A methionine in a loop, flanked by a threonine and a cysteine, marks the site on this thioredoxin from Planococcaceae. The binder is a nanobody, with each chain numbered sequentially. All structures and binding outcomes here come from computation rather than measurement.

Target: MEEWSIDQWNKERTNTEQTALFVYTTMCGTCQVAEKMLAIIQTMRPNLRIGKINVQFASQLVEQYKIESVPCLLVEKQGNMEQKLYAFQSVPYLLEIFDKKTLT

Starting nanobody: QVQLQESGGGLVQAGGSLRLSCAASGYTLSGYNAGWYRQAPGKEREFVAAIMVSGFTIYADSVKGRFTISRDNAKNTVYLQMNSLKPEDTAVYYCAAQNHENPEERYWGQGTQVTVSS

Computed backbone of the complex, before any changes:
Amino acid sequence: MEEWSIDQWNKERTNTEQTALFVYTTMCGTCQVAEKMLAIIQTMRPNLRIGKINVQFASQLVEQYKIESVPCLLVEKQGNMEQKLYAFQSVPYLLEIFDKKTLT
Amino acid sequence: QVQLQESGGGLVQAGGSLRLSCAASGYTLSGYNAGWYRQAPGKEREFVAAIMVSGFTIYADSVKGRFTISRDNAKNTVYLQMNSLKPEDTAVYYCAAQNHENPEERYWGQGTQVTVSS
Repeated sequence: MEEWSIDQWNKERTNTEQTALFVYTTMCGTCQVAEKMLAIIQTMRPNLRIGKINVQFASQLVEQYKIESVPCLLVEKQGNMEQKLYAFQSVPYLLEIFDKKTLT
Repeated sequence: QVQLQESGGGLVQAGGSLRLSCAASGYTLSGYNAGWYRQAPGKEREFVAAIMVSGFTIYADSVKGRFTISRDNAKNTVYLQMNSLKPEDTAVYYCAAQNHENPEERYWGQGTQVTVSS
């Protein structure tokens, strides 16, 4: 999973139908577990654009998205905020979030 | 060379409260992310809570709503307020500091015992 800047996040979210950003810290063990789950998902969905950012460099995003904790997953579809997730319950649970259709 | 010293541990009955303190010496904590970890006998050390240089706080799910991390940069001290304590919270609690600009630079305290009786 590639480390993204805020600029890279904004480029990806405007150029991709579905984009996700994993917000983390190296201080929490649950962030490492969450990252492993997302790596499995990326193997199963290789075209899914997922990046990561250390929360210490993401204060602008914390304020913009009202991020309350890490690990946190921001999911956008067609440039619109779909979901802000804090509970990384299981790989099937996360897959359901990514496989969820946008009503058009 | 950040030196960290925990205090405030002890024996407390279930449902009770304790406040842990972590005093830093040799350097200011204002440039460091700070956290609390704990280790119960026979278990690996686990994350409890962290406070970033920015003031952003993070909690393990098992303590969210019961524990509060805070810092006082003027006193060069980090606190952990532990409320509604359970026997499962029994562990040695460790303070940690991580250099904001260099996350691999990390320091640990010696630990303080917290014992919660049923």

At the start, the nanobody's Y37, F47, A50, M52 and Q98 surround that methionine, M27, while its F56 lies against the target's V55, V62 and I67 through V70. Each round mutates the baseline, the best design so far.

Problem 1. True or false: the H100D variant is predicted to bind less tightly than the baseline.

Solution. False; predicted binding is roughly equal, and the baseline stays. In CDR3, aspartate loses histidine's packing on the target's Q56 but keeps the backbone hydrogen bond, which needs no particular side chain.

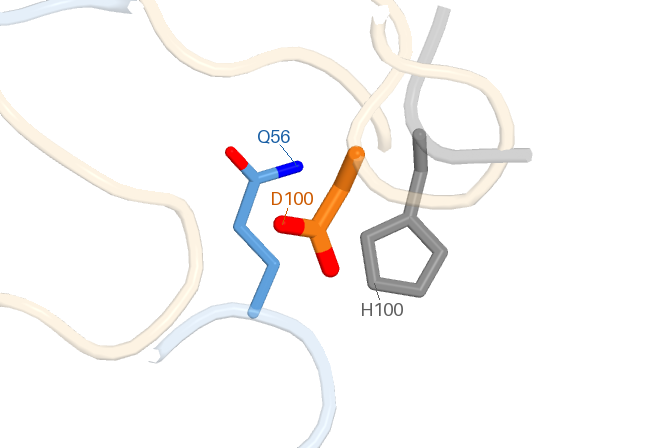
H100D beside the target's Q56, with the old side chain gray, the new one orange and target residues blue. Dashes in these pictures mark polar contacts in a single prediction; the text counts only contacts that most of the models share.

Problem 2. A colleague expects Q98S to bind more poorly. Do the predictions agree?

Solution. Yes, much more poorly. Q98 in CDR3 hydrogen-bonds to the target's T26 and packs against M27. Serine is probably too short to do both, though the variant yields no reliable pose to inspect.

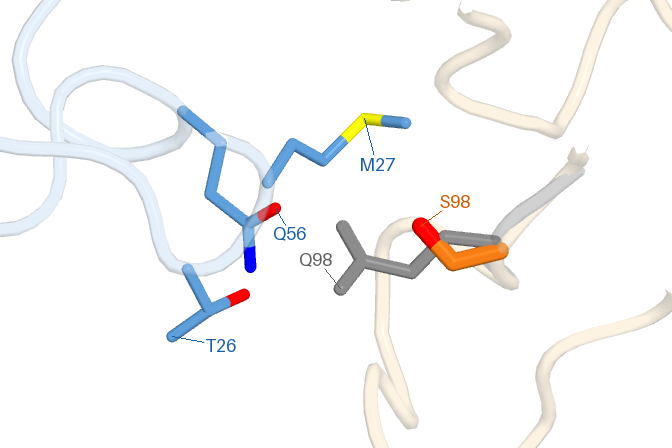
Q98S overlaid on the earlier pose, near target T26, M27 and Q56.

Problem 3. True or false: G35Y, A50V, Y59F and R106W together boost predicted affinity.

Solution. False; it falls steeply, and the binder's placement becomes uncertain. The first two add bulk near the target's M27, Y59 only brushes target S69, and R106W replaces an arginine that hydrogen-bonds to the target's T26 backbone. No single mutation can be blamed.

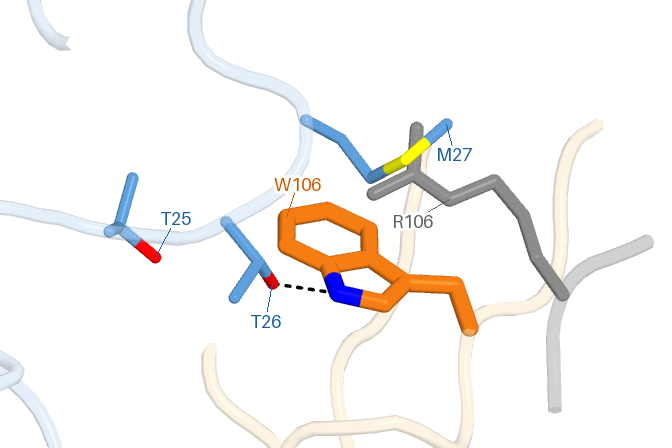
R106W near target T25, T26 and M27.

Problem 4. Does the variant with A34L, F56Y, H100Y and R106D gain or lose predicted affinity?

Solution. It loses affinity, and the pose shifts. Y56 hydrogen-bonds to the backbone of target K66 and I67, but leaves V55 and E68 through V70. Y100 and D106 lose their predecessors' bonds to target Q56 and T26, and L34 makes no stable contact. The new bonds apparently cannot offset the combined losses.

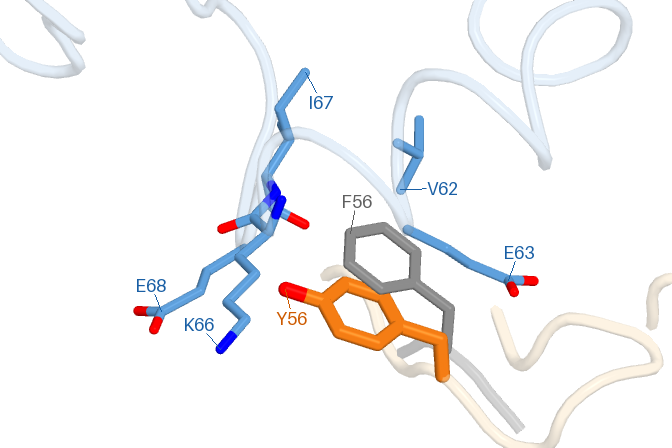
F56Y near target V62, E63 and K66 through E68, with the old binder overlaid on the new pose.

Problem 5. Is the G35F variant predicted to lose affinity?

Solution. Yes, heavily, and no dependable pose emerges. G35 in CDR1 just grazes the target's M27, so a ring here may fill space the methionine needs.

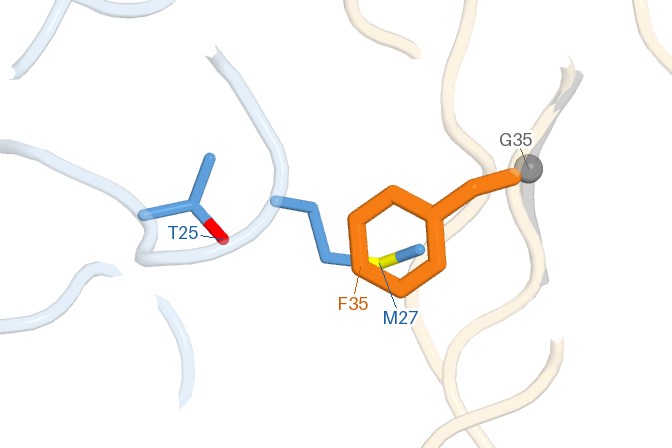
G35F overlaid on the earlier pose, near target T25 and M27.

Problem 6. What does Q98T do to predicted affinity?

Solution. It lowers it sharply, leaving the pose unresolved. Threonine can hydrogen-bond but, like serine, probably lacks glutamine's reach to the target's T26 and M27.

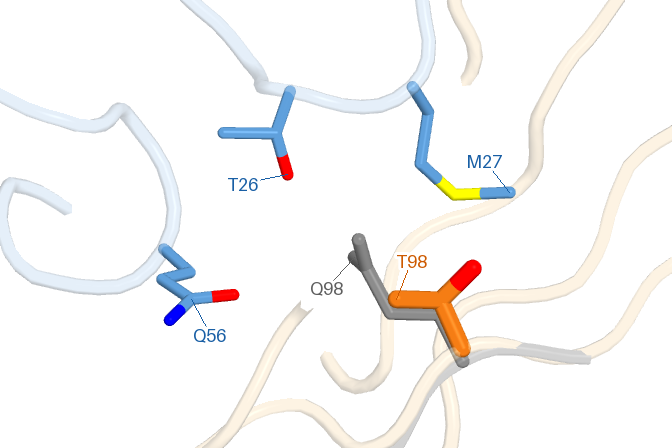
Q98T overlaid on the earlier pose, near target T26, M27 and Q56.

Problem 7. True or false: the M52I variant is predicted to bind less tightly.

Solution. False; it is predicted to bind more tightly and becomes the baseline. In CDR2, methionine packs on the target's M27 and V55, whereas isoleucine packs on Q56. That exchange does not explain the gain, though a stiffer, branched side chain may steady the loop.

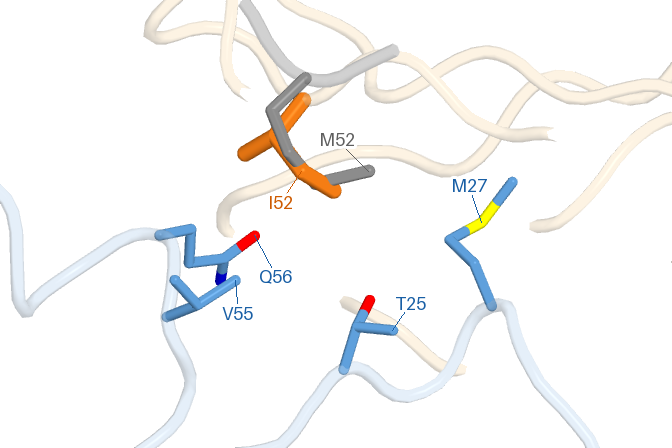
M52I near target T25, M27, V55 and Q56.

Problem 8. A colleague expects Q98L to bind more poorly. Do the predictions agree?

Solution. Yes, by a wide margin, with no trustworthy pose. Leucine might pack on the target's M27 but cannot hydrogen-bond to T26. Together with serine and threonine, this suggests the position needs both length and a polar tip.

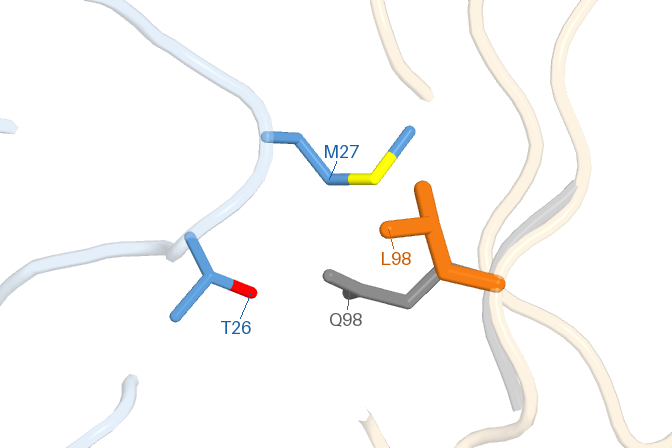
Q98L overlaid on the earlier pose, near target T26 and M27.

Problem 9. True or false: N33K boosts predicted affinity.

Solution. False; it drops greatly, and the complex cannot be reliably modelled. N33 in CDR1 packs on the target's M27 and hydrogen-bonds to Q56. Long, charged lysine plausibly fits poorly between them.

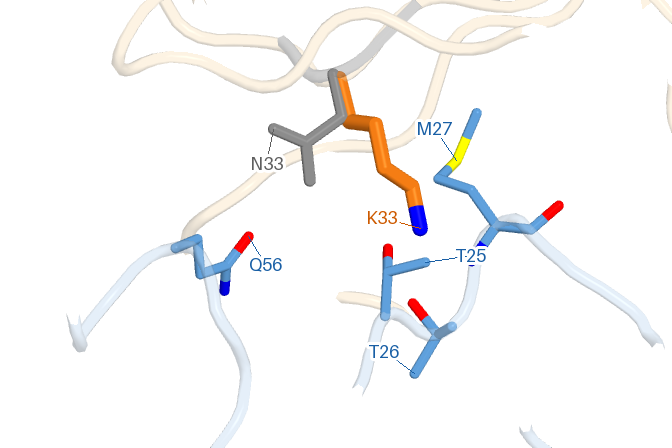
N33K overlaid on the earlier pose, near target T25, T26, M27 and Q56.

Problem 10. Does the variant with N33V, A34M, A50I and P103S gain or lose predicted affinity?

Solution. It loses a great deal. V33 touches the target's Q56 without hydrogen-bonding, M34 remains peripheral, and S103 gives up proline's packing on target T26. I50 reaches target M27 and C28, while the binder's F47 loses M27. Crowding is possible, but the effects cannot be separated.

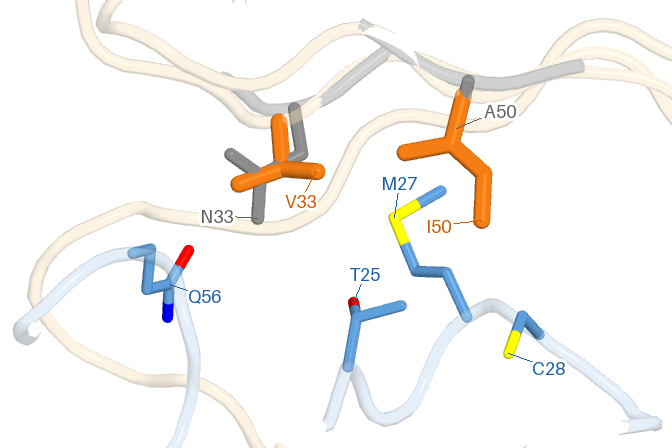
N33V and A50I near target T25, M27, C28 and Q56.

Problem 11. Is the F56W variant predicted to lose affinity?

Solution. Yes, severely, and no credible pose is found. F56 in CDR2 fits the largely nonpolar patch around the target's V55, V62, I67 and V70. Tryptophan's double ring may be too large for it.

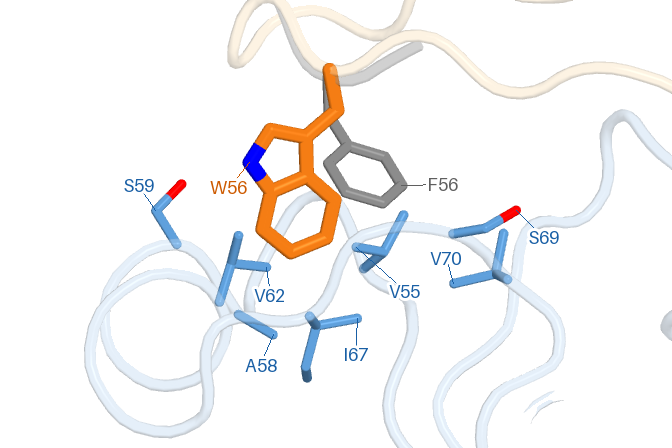
F56W overlaid on the earlier pose, near target V55, V62, I67 and V70.

Problem 12. What does S54N do to predicted affinity?

Solution. It raises it, and S54N joins the baseline. Serine in CDR2 hardly reaches the target's S59. Asparagine hydrogen-bonds to S59 and to the backbone of target V55 and Q56, and packs on Q56. Its longer amide likely explains the gain. Elsewhere, the binder's Q98 engages target T26 more fully, while N33 loses its bond to Q56.

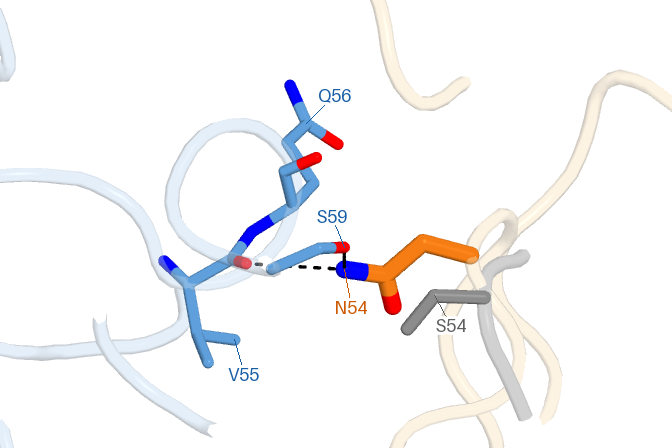
S54N near target V55, Q56 and S59.

Problem 13. True or false: the N33D variant is predicted to bind less tightly.

Solution. True, far less tightly. Aspartate packs on the target's M27 as asparagine does, but the binder's Q98 loses its new contacts with target T26. Since lysine also fares badly, charge beside the methionine may be costly.

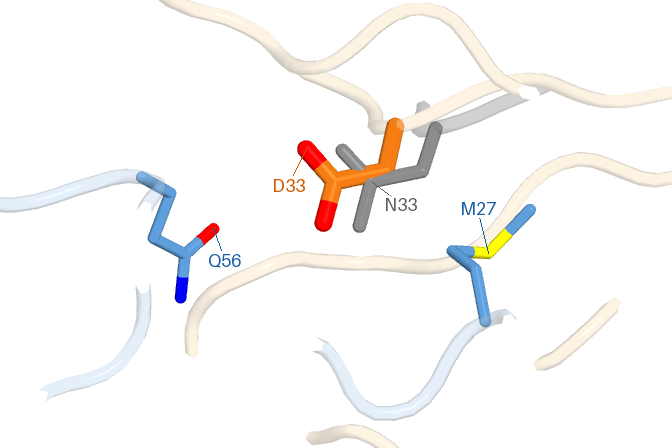
N33D near target M27 and Q56.

Problem 14. A colleague expects Y32S, T57I, H100T and P103N together to bind more poorly. Do the predictions agree?

Solution. No, predicted binding is stronger, and all four enter the baseline. N103 in CDR3 keeps proline's packing on the target's T26 and adds hydrogen bonds to T26 and the target's N54. T100 retains the backbone bond to target Q56, which the binder's N33 also bonds to again. S32 and I57 make little or no contact. N103 is a plausible contributor but is never tested alone.

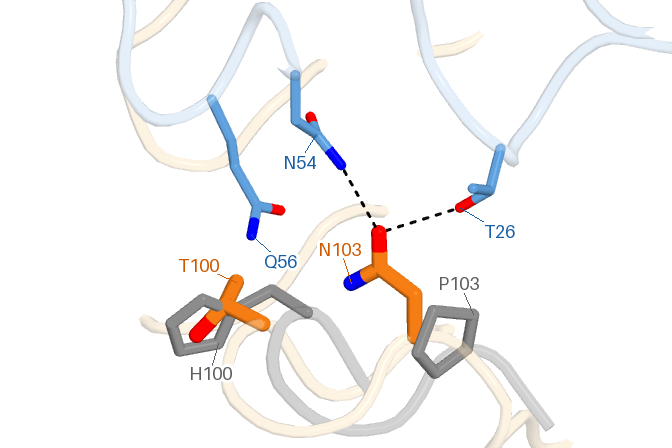
P103N and H100T near target T26, N54 and Q56.

Problem 15. True or false: A34L, V53L, N54D and F56V together boost predicted affinity.

Solution. False; it plunges. Of phenylalanine's patch on the target, V56 touches only V62. D54 still bonds to target S59 but loses the V55 backbone bond and Q56 packing, perhaps because aspartate lacks an amide donor. Both leucines stay marginal. Either loss could matter.

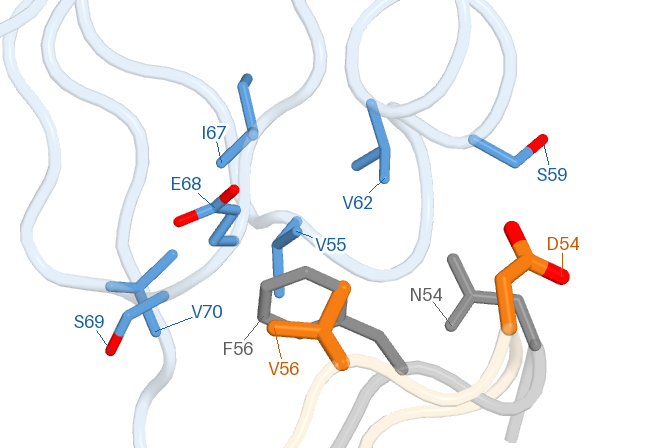
F56V and N54D near target V55, S59, V62 and I67 through V70.

Problem 16. Does the F56Q variant gain or lose predicted affinity?

Solution. It loses much of it. Glutamine retains only the contact with the target's V62, and its polar amide seems ill suited to the nonpolar side chains that the ring covers.

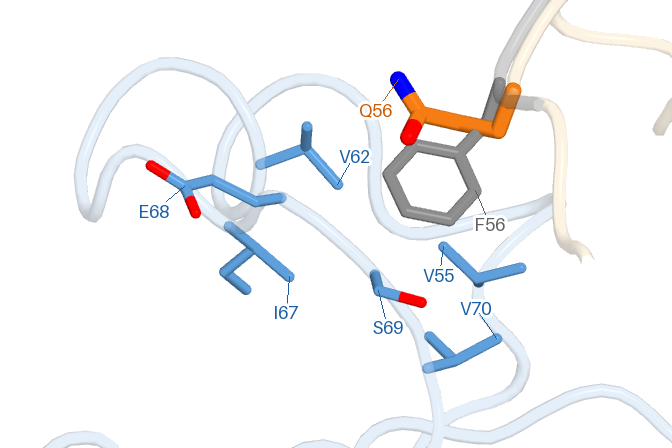
F56Q near target V55, V62 and I67 through V70.

Problem 17. Is the F56M variant predicted to lose affinity?

Solution. Yes, though less than with glutamine. Methionine covers most of the patch but misses the target's V62, and the binder's N54 stops packing on target Q56. A flexible nonpolar chain appears to be only a partial substitute for the ring.

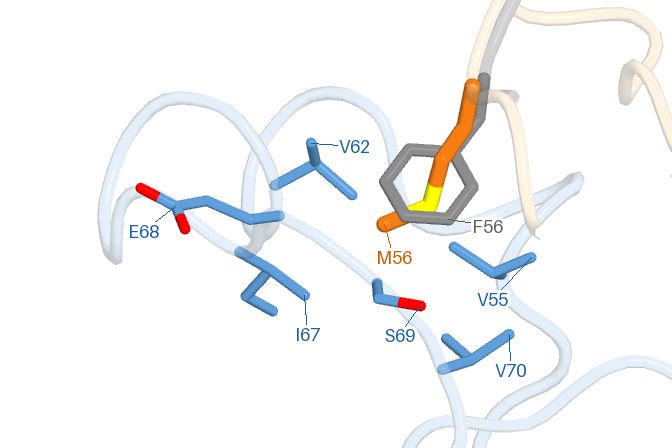
F56M near target V55, V62 and I67 through V70.

The best design comes from round 14 and carries Y32S, M52I, S54N, T57I, H100T and P103N. It is predicted to bind far better than the start, through a confidently modelled interface.

Final nanobody: QVQLQESGGGLVQAGGSLRLSCAASGYTLSGSNAGWYRQAPGKEREFVAAIIVNGFIIYADSVKGRFTISRDNAKNTVYLQMNSLKPEDTAVYYCAAQNTENNEERYWGQGTQVTVSS

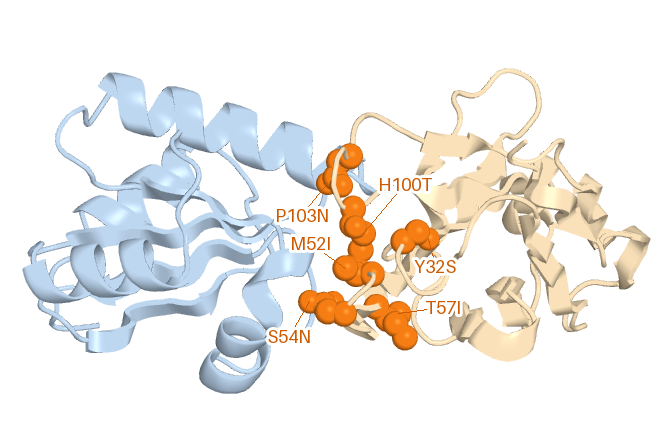
The final complex, with the target pale blue, the binder pale orange and side chains that differ from the start as orange spheres.

The predictions favor a binder that encloses the target's M27 with N33, Y37, F47, A50 and Q98, keeping glycine at 35 and avoiding charge at 33. Along the target's T26 they favor long polar side chains, above all Q98, where shorter or nonpolar replacements fare badly. The best design also bonds there through N103 and R106, though neither is tested alone.

Against the target's V55, Q56 and S59, the predictions favor isoleucine at binder position 52 and asparagine at 54, while position 100 bonds through its backbone and tolerates some variety. On the target's patch from V55 and V62 to V70, they favor phenylalanine at binder position 56 over a larger ring, a polar amide or a flexible chain.